Client: How does a binder cover exposed aromatic and aliphatic side chains while also satisfying the polar and acidic groups around them? That is the problem at this site on the cyclophilin TM1367-like domain-containing protein from an unclassified Desulfotomaculum.

The target sequence is: MKIIIESGASSWQATINQTPTGQLIFEALPFKCTANRWGKEIYFIIPVAADLEPGSTNVVSKGDLGYWPTGNAFCIFFGATPISEGNKIVAASAVNIFGSIAGDLESLDQVADGDEIYVKKA

The starting minibinder, 67 residues long, is: RLEELRRELRAFFDENEPVIAALFGGKNSYETHREIVLDPASPMTEAELEAFLARLRRAVERARAAQ

Computed backbone of the complex, before any changes:
């Protein structure tokens, strides 16, 4: 399932997987939210509630889209978070990996704390 | 025990606010993260809170010792 993430003049394509969380998020699109920065992570609260799934993890990979039940948050991981150590990217607690973002991950760094984020079906 | 860990985490956030806010990328993210993880309704387990606090302490130590 293909989606578009937009902020300012920039946009990124992403793919949502077939997990229960992925389907709930896709069905609830579009979102207009406020970005929070957490190191090389962007997250924003969304109107979707989902429980942790088998395969949830707190160690993630660059380009992962995670859902953080603790904050009802859509998370975009593109580098080290403030609590990451070594070469691991560490989330605050376990997330459901529900997709991946495509394109130039470094350009995500232009999204500032407090910026508007718009997410829609592609 | 969750309440004890949350109280400890709250104190750590409050005592180290400027350093943690800088690590998080701004005061908005500091306040948002603090509120979420300290919420009594949070689904974070005791083990997850312990691990988060331990990692945050080490991150703050690194930031204070850094360059």
């Amino acid at each position: 399932m293909k989606i578009i993430i937009e902020s300012g003049a920039s946009s990124w394509q992403a793919t949502i997987n077939q997990t229960p969380t992925g389907q709930l998020i896709f069905e609830a699109l579009p979102f207009k939210c406020t970005a929070n920065r957490w190191g090389k992570e962007i997250y924003f609260i969304i109107p979707v509630a989902a429980d942790l799934e088998p395969g949830s993890t707190n160690v993630v990979s660059k380009g992962d889209l995670g859902y953080w039940p603790t904050g009802n948050a859509f998370c975009i991981f593109f580098g080290a978070t403030p609590i990451s150590e070594g070469n691991k990217i560490v989330a605050a607690s376990a997330v459901n990996i529900f997709g991946s973002i495509a394109g130039d991950l470094e350009s995500l760094d232009q999204v500032a704390d407090g910026d508007e984020i718009y997410v829609k079906k592609a | 025990r969750l309440e004890e860990l949350r109280r400890e985490l709250r104190a750590f956030f409050d005592e180290n606010e400027p350093v943690i806010a800088a690590l998080f990328g701004g005061k908005n993210s500091y306040e948002t993260h603090r509120e979420i993880v300290l919420d009594p309704a949070s689904p974070m387990t005791e083990a997850e809170l312990e691990a988060f606090l331990a990692r945050l302490r080490r991150a703050v130590e690194r930031a204070r010792a850094a360059q």

Consultant: Every structure here is a computed model of the pair, and every outcome is a prediction from it, not a measurement. The binder's second helix lies across the target's Trp38, Tyr43 and Trp68. Its third helix covers target Ile83, Val90 and Ala92 and offers arginines to target Glu85, while its first helix contributes Phe24.

Client: The first round changes the binder's phenylalanine 52 to leucine and arginine 55 to tyrosine. What happens?

Consultant: Predicted affinity falls sharply. Originally, Phe52 rests against target Trp38, Ile83 and Ala92, and Arg55 against target Ile83 and Val90. Leucine may underfill the ring's space, but the variant cannot be placed reliably, so its contacts are unknown.

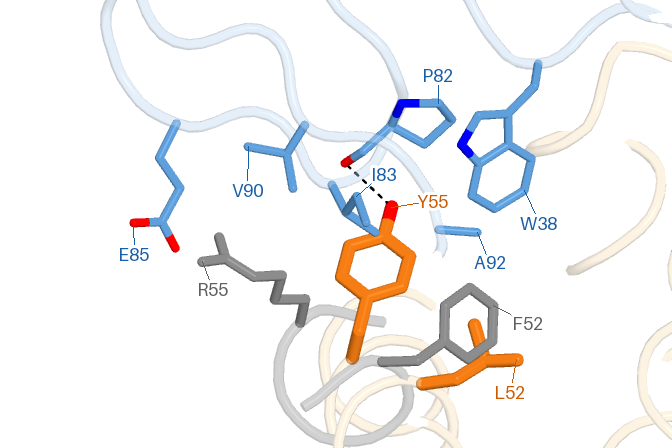
Phenylalanine 52 to leucine and arginine 55 to tyrosine near target Trp38, Ile83 and Val90, with old side chains gray, new ones orange and target residues blue. Each close-up shows one of several predicted models, with close polar atoms joined by dashes; a bond that most other predictions lack is treated as absent in the text.

Client: What about leucine 56 to lysine with arginine 62 to valine?

Consultant: The calculation disfavors the pair. No dependable pose emerges, but lysine would put a charge where Leu56 meets the target's nonpolar Ile83, and valine cannot keep Arg62's salt bridge to target Glu85.

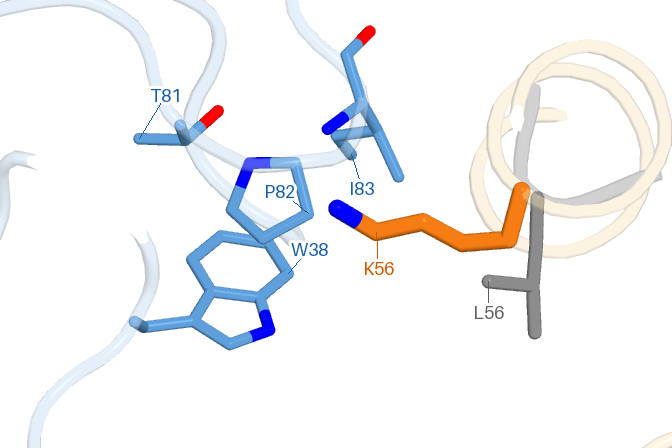
Leucine 56 to lysine, laid onto the earlier pose beside target Pro82 and Ile83.

Client: And histidine 33 to leucine with isoleucine 36 to methionine?

Consultant: Predicted affinity rises greatly, and both mutations carry forward in the best design so far. His33 contacts target Trp38, Tyr43 and Trp68, hydrogen bonding to the tyrosine; Leu33 keeps just the tryptophans. Ile36 touches target Trp68, Thr70 and Gly71, whereas Met36 gives up Thr70 and reaches Tyr43 and Ile45. Better nonpolar coverage plausibly outweighs the lost hydrogen bonds, including those from binder Asn28 and Ser29 to target Asn36 and Asp113. Neither mutation can take the credit alone.

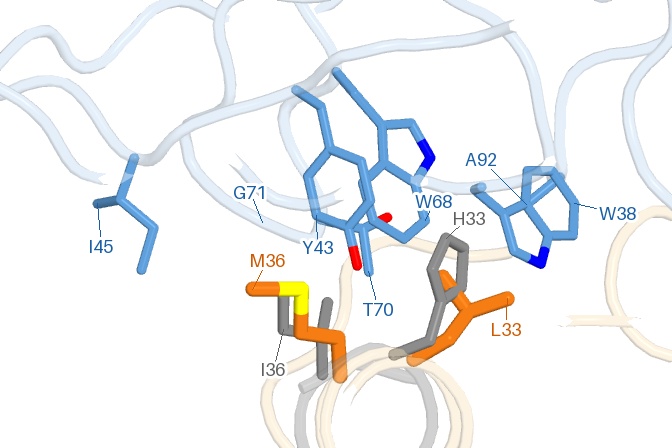
Histidine 33 to leucine and isoleucine 36 to methionine among target Trp38, Tyr43, Ile45 and Trp68.

Client: On that design, how do valine 37 to leucine and alanine 59 to leucine fare?

Consultant: They make a much poorer predicted binder, with no trustworthy placement. Val37 sits against target Trp68, and Ala59 only grazes target Pro82. The larger side chains may crowd those spots.

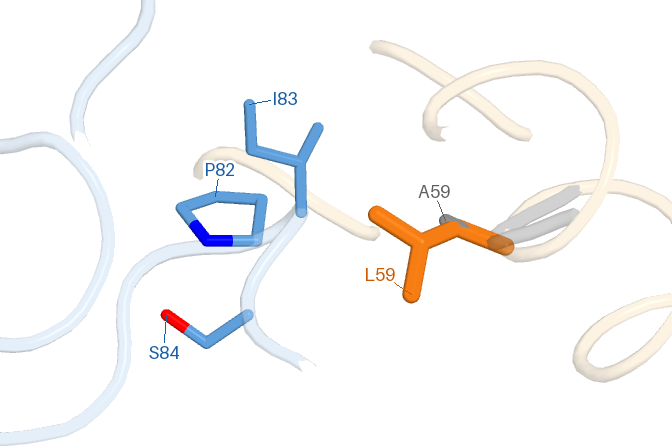
Alanine 59 to leucine, overlaid on the earlier pose near target Pro82, Ile83 and Ser84.

Client: What comes of arginine 55 to phenylalanine and leucine 56 to methionine?

Consultant: They are strongly disfavored by the calculation. Arg55 lies along target Ile83 and Val90, while Leu56 now just brushes Ile83. The new contacts are uncertain, but a rigid ring may be a poor substitute for arginine's flexible carbon chain.

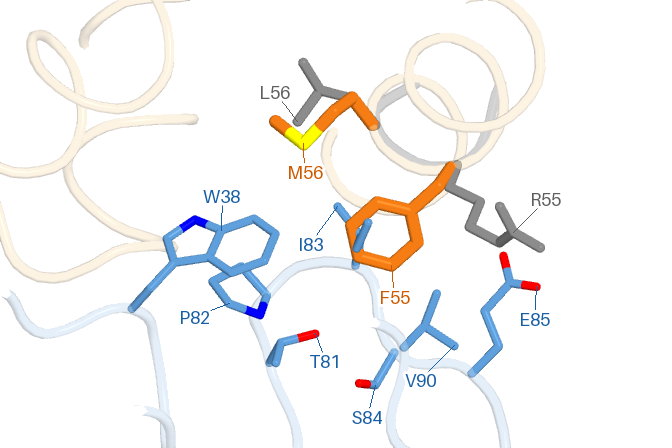
Arginine 55 to phenylalanine and leucine 56 to methionine, set on the earlier pose by target Ile83 and Val90.

Client: How about glutamate 48 to lysine with arginine 58 to leucine?

Consultant: Predicted affinity falls steeply, and the binder's position is unresolved. Glu48 touches target Ser93 and hydrogen bonds to the backbone of target Ala94; Arg58 pairs with target Glu85. Lysine cannot accept that hydrogen bond and leucine has no charge, so both polar links are probably lost.

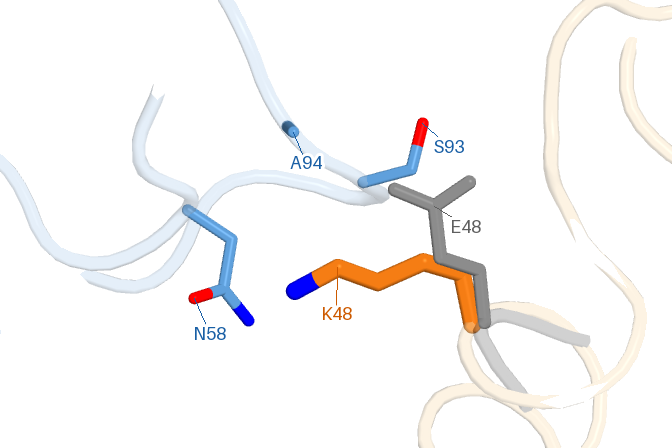
Glutamate 48 to lysine, superimposed on the earlier pose beside target Ser93 and Ala94.

Client: And leucine 33 to phenylalanine with phenylalanine 52 to tyrosine?

Consultant: That is a far poorer predicted binder. Phe33 adds target Tyr43 and Ala92 to leucine's tryptophan contacts, and Tyr52 keeps the same partners as Phe52, so the contacts do not explain it. Crowding or a buried hydroxyl might. Touching more residues need not mean fitting better.

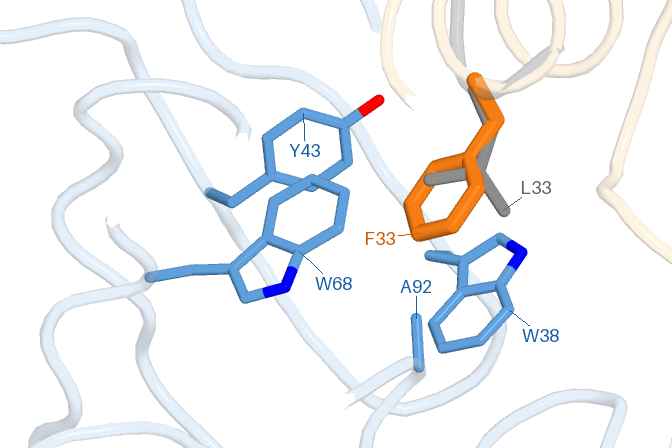
Leucine 33 to phenylalanine among target Trp38, Tyr43, Trp68 and Ala92.

Client: The next round has phenylalanine 24 to valine and arginine 55 to lysine. What is predicted?

Consultant: A large fall in predicted affinity. Phe24 spans target Trp38 and Pro82, but valine reaches only Trp38. Lys55 holds target Ile83 and loses Val90. Binder Asn28 and Ser29 regain hydrogen bonds, while binder Glu48 and Arg62 lose their polar links. The shorter side chains seem to leave nonpolar surface uncovered.

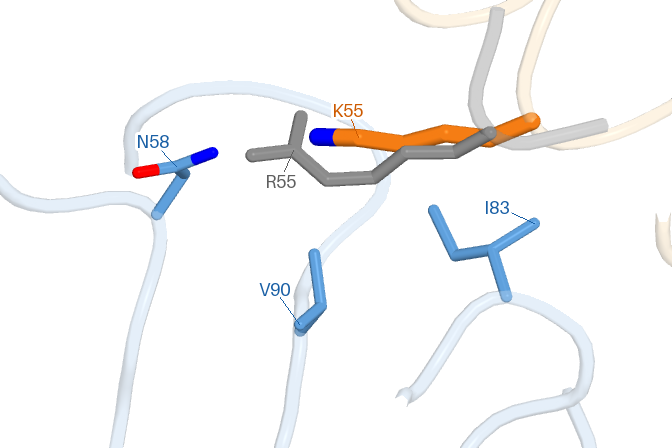
Arginine 55 to lysine near target Asn58, Ile83 and Val90.

Client: What if it is phenylalanine 24 to tyrosine and arginine 55 to threonine?

Consultant: The calculation heavily disfavors that too, and gives no reliable pose. Threonine is probably too short to span target Ile83 and Val90, and tyrosine brings a hydroxyl toward the nonpolar contact with target Trp38 and Pro82.

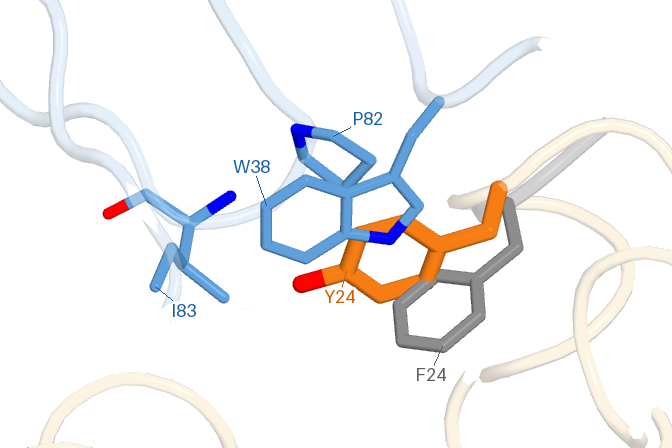
Phenylalanine 24 to tyrosine, laid onto the earlier pose near target Trp38 and Pro82.

Client: What about valine 37 to isoleucine with aspartate 39 to arginine?

Consultant: This is a better predicted binder, and with both mutations it becomes the best design so far. Ile37 stays on target Trp68, keeping valine's branching while adding a carbon. In the binder's loop, Asp39 has no lasting target partner, but Arg39 hydrogen bonds to the backbone of target Thr70. A long donor suits a backbone carbonyl, though either change could supply the gain.

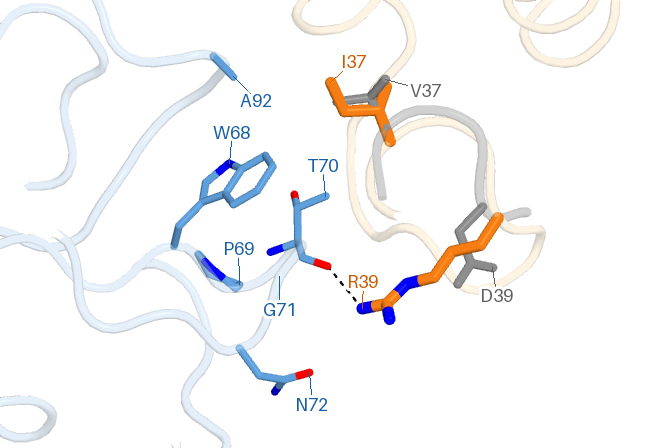
Valine 37 to isoleucine and aspartate 39 to arginine beside target Trp68 and Thr70.

Client: From there, what do leucine 33 to methionine and arginine 39 to leucine do?

Consultant: Predicted affinity falls. Leu33 by now touches target Trp38, Tyr43 and Trp68, and methionine does the same. Leu39 loses the bond to target Thr70 and finds no replacement, which is the more visible cost, although methionine may contribute.

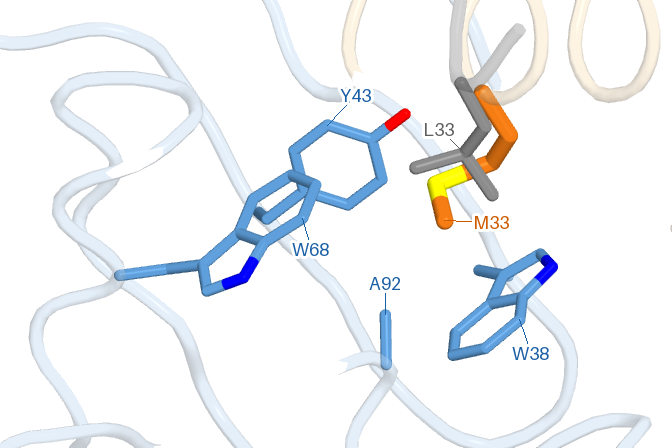
Leucine 33 to methionine against target Trp38, Tyr43 and Trp68.

Client: And phenylalanine 24 to methionine with arginine 62 to glutamate?

Consultant: The pair is strongly disfavored by the calculation. Met24 keeps target Trp38 and gains a backbone hydrogen bond with target Gly39, but leaves target Pro82 to binder Leu23. Glu62 forfeits the salt bridge to target Glu85 and may repel it. Binder Glu48 also loses its hydrogen bond.

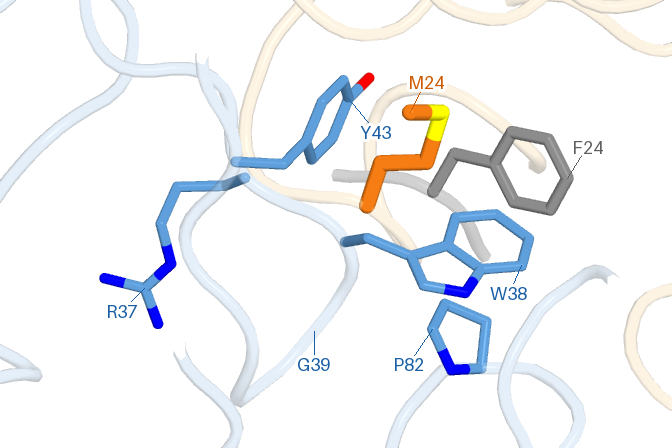
Phenylalanine 24 to methionine near target Trp38, Gly39 and Pro82.

Client: How do leucine 33 to asparagine and phenylalanine 52 to aspartate fare?

Consultant: Predicted affinity drops a long way, and no convincing complex emerges. Both original residues cover target Trp38 and its hydrophobic neighbors. Burying an amide and a carboxylate there would likely strip them of water for little return.

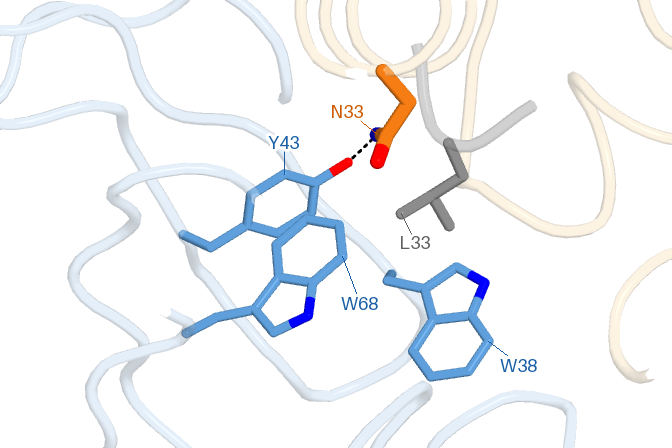
Leucine 33 to asparagine beside target Trp38, Tyr43 and Trp68.

Client: What if leucine 33 to asparagine comes with asparagine 28 to tyrosine instead?

Consultant: It is again a much poorer predicted binder. Tyr28 leans on target Asp113, where Asn28 makes a hydrogen bond. Asn33 bonds to the target's Tyr43 and Arg37 backbone but loses its Trp68, and binder Thr32 slips off Tyr43. New hydrogen bonds apparently do not repay these losses.

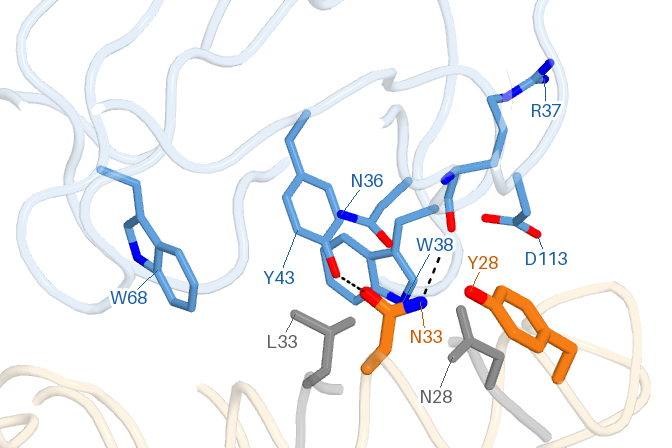
Leucine 33 to asparagine and asparagine 28 to tyrosine with target Arg37, Tyr43, Trp68 and Asp113.

Client: What does a round with phenylalanine 24 to tyrosine and proline 43 to aspartate give?

Consultant: Predicted affinity falls sharply. Tyr24 retains target Trp38 and Pro82. Binder Pro43 touches target Pro69 and Thr70; aspartate drops the former and hydrogen bonds to the latter. Binder Glu48 loses its bond to target Ala94. These modest shifts hardly explain so large a fall; a buried hydroxyl or a looser loop might.

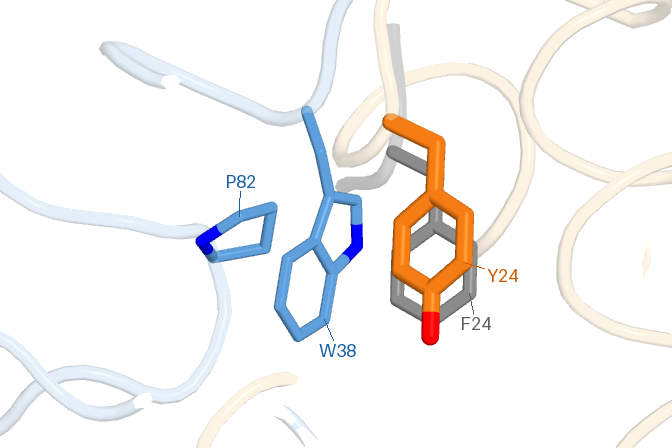
Phenylalanine 24 to tyrosine against target Trp38 and Pro82.

Client: And methionine 36 to phenylalanine with arginine 58 to lysine?

Consultant: The calculation disfavors them. Phe36 keeps target Ile45, Trp68 and Gly71 but misses Tyr43, and binder Leu33 loses target Trp68, suggesting that a ring fits less well than a flexible chain. Lys58 scarcely reaches target Glu85, and binder Arg62 loses its salt bridge there too.

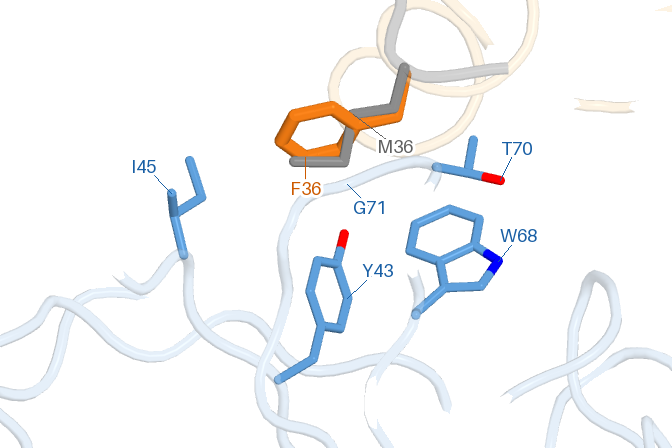
Methionine 36 to phenylalanine among target Tyr43, Ile45, Trp68 and Gly71.

Client: What about glutamate 17 to arginine and leucine 33 to alanine?

Consultant: They give a far poorer predicted binder. Position 17 has no steady contact with the target either way. Ala33 only skims target Trp38 and Tyr43 and misses Trp68. A gap over those rings is the likelier cause, despite a new hydrogen bond from binder Ser29 to target Asp113.

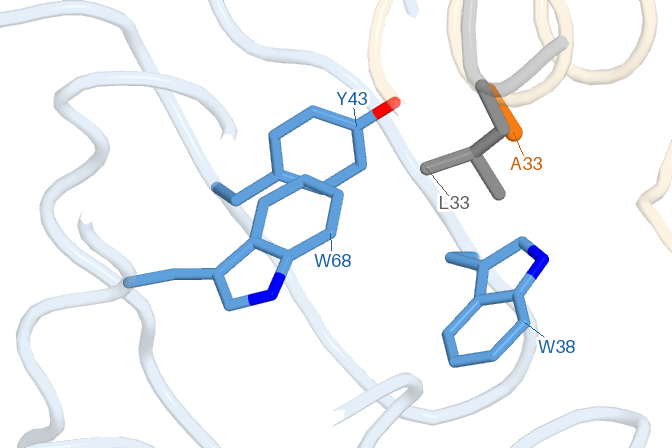
Leucine 33 to alanine facing target Trp38, Tyr43 and Trp68.

Client: How about phenylalanine 24 to leucine with leucine 56 to methionine?

Consultant: Predicted affinity falls greatly. Leu24 keeps target Trp38 but cedes Pro82 to binder Leu23. Met56 settles on target Trp38 and Ile83, where leucine only grazes Ile83, yet binder Phe52 loses that isoleucine and binder Glu48 loses its hydrogen bond. The added packing may come at its neighbors' expense.

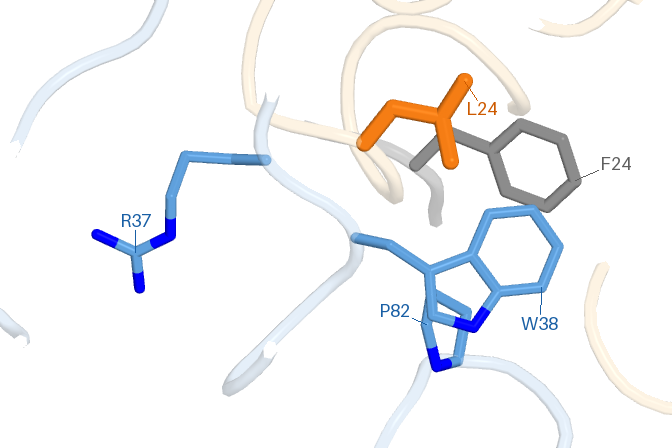
Phenylalanine 24 to leucine near target Arg37, Trp38 and Pro82.

Client: And arginine 39 to threonine with phenylalanine 52 to serine?

Consultant: The calculation strongly disfavors this pair, leaving the pose in doubt. Threonine probably cannot reach the backbone of target Thr70 as arginine does, and serine has little with which to cover target Trp38, Ile83 and Ala92.

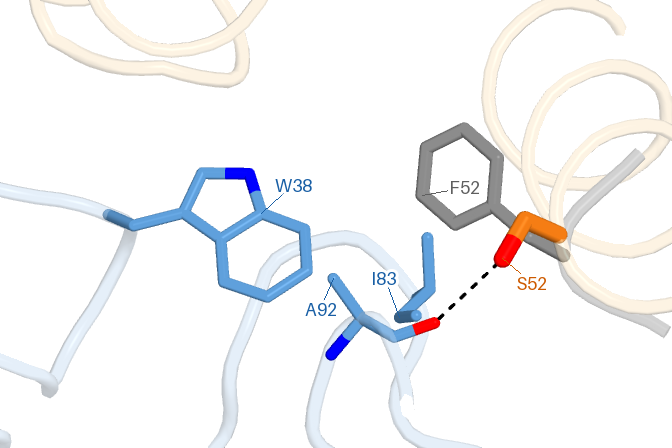
Phenylalanine 52 to serine beside target Trp38, Ile83 and Ala92.

Client: Which design comes out best overall?

Consultant: The one carrying histidine 33 to leucine, isoleucine 36 to methionine, valine 37 to isoleucine and aspartate 39 to arginine. It is a far better predicted binder than the start, and its interface is modeled with confidence.

Its sequence is: RLEELRRELRAFFDENEPVIAALFGGKNSYETLREMILRPASPMTEAELEAFLARLRRAVERARAAQ

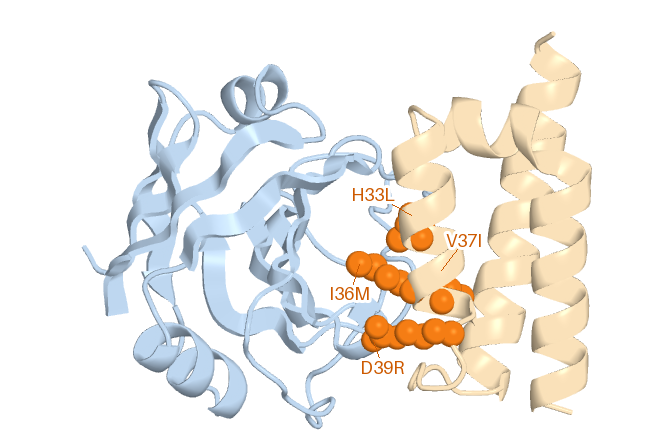
The whole final complex, with the target pale blue, the binder pale orange and side chains that differ from the start as orange spheres.

Client: So what does this target want from a binder?

Consultant: The mutations all come in pairs, so preferences at single positions are inferences. Over the target's Trp38, Tyr43 and Trp68, the predictions favor medium-sized nonpolar side chains: leucine at binder position 33, flexible methionine at 36 and beta-branched isoleucine at 37. They also favor keeping binder Phe24 across target Trp38 and Pro82, and binder Phe52 across target Trp38, Ile83 and Ala92.

Around that core, they favor polar side chains with reach. Binder Arg39 and Glu48 bond to the target backbone at Thr70 and Ala94. Binder Arg55, Arg58 and Arg62 all pair with target Glu85 in the final model, with Arg55 also covering target Ile83 and Val90.

The predictions argue against small, polar or aromatic residues at binder position 33, a ring at 36, replacing either phenylalanine even with tyrosine, and shortening those arginines or removing their charge. An extra contact or hydrogen bond does not appear to pay when it disturbs the fit over the target's aromatic rings.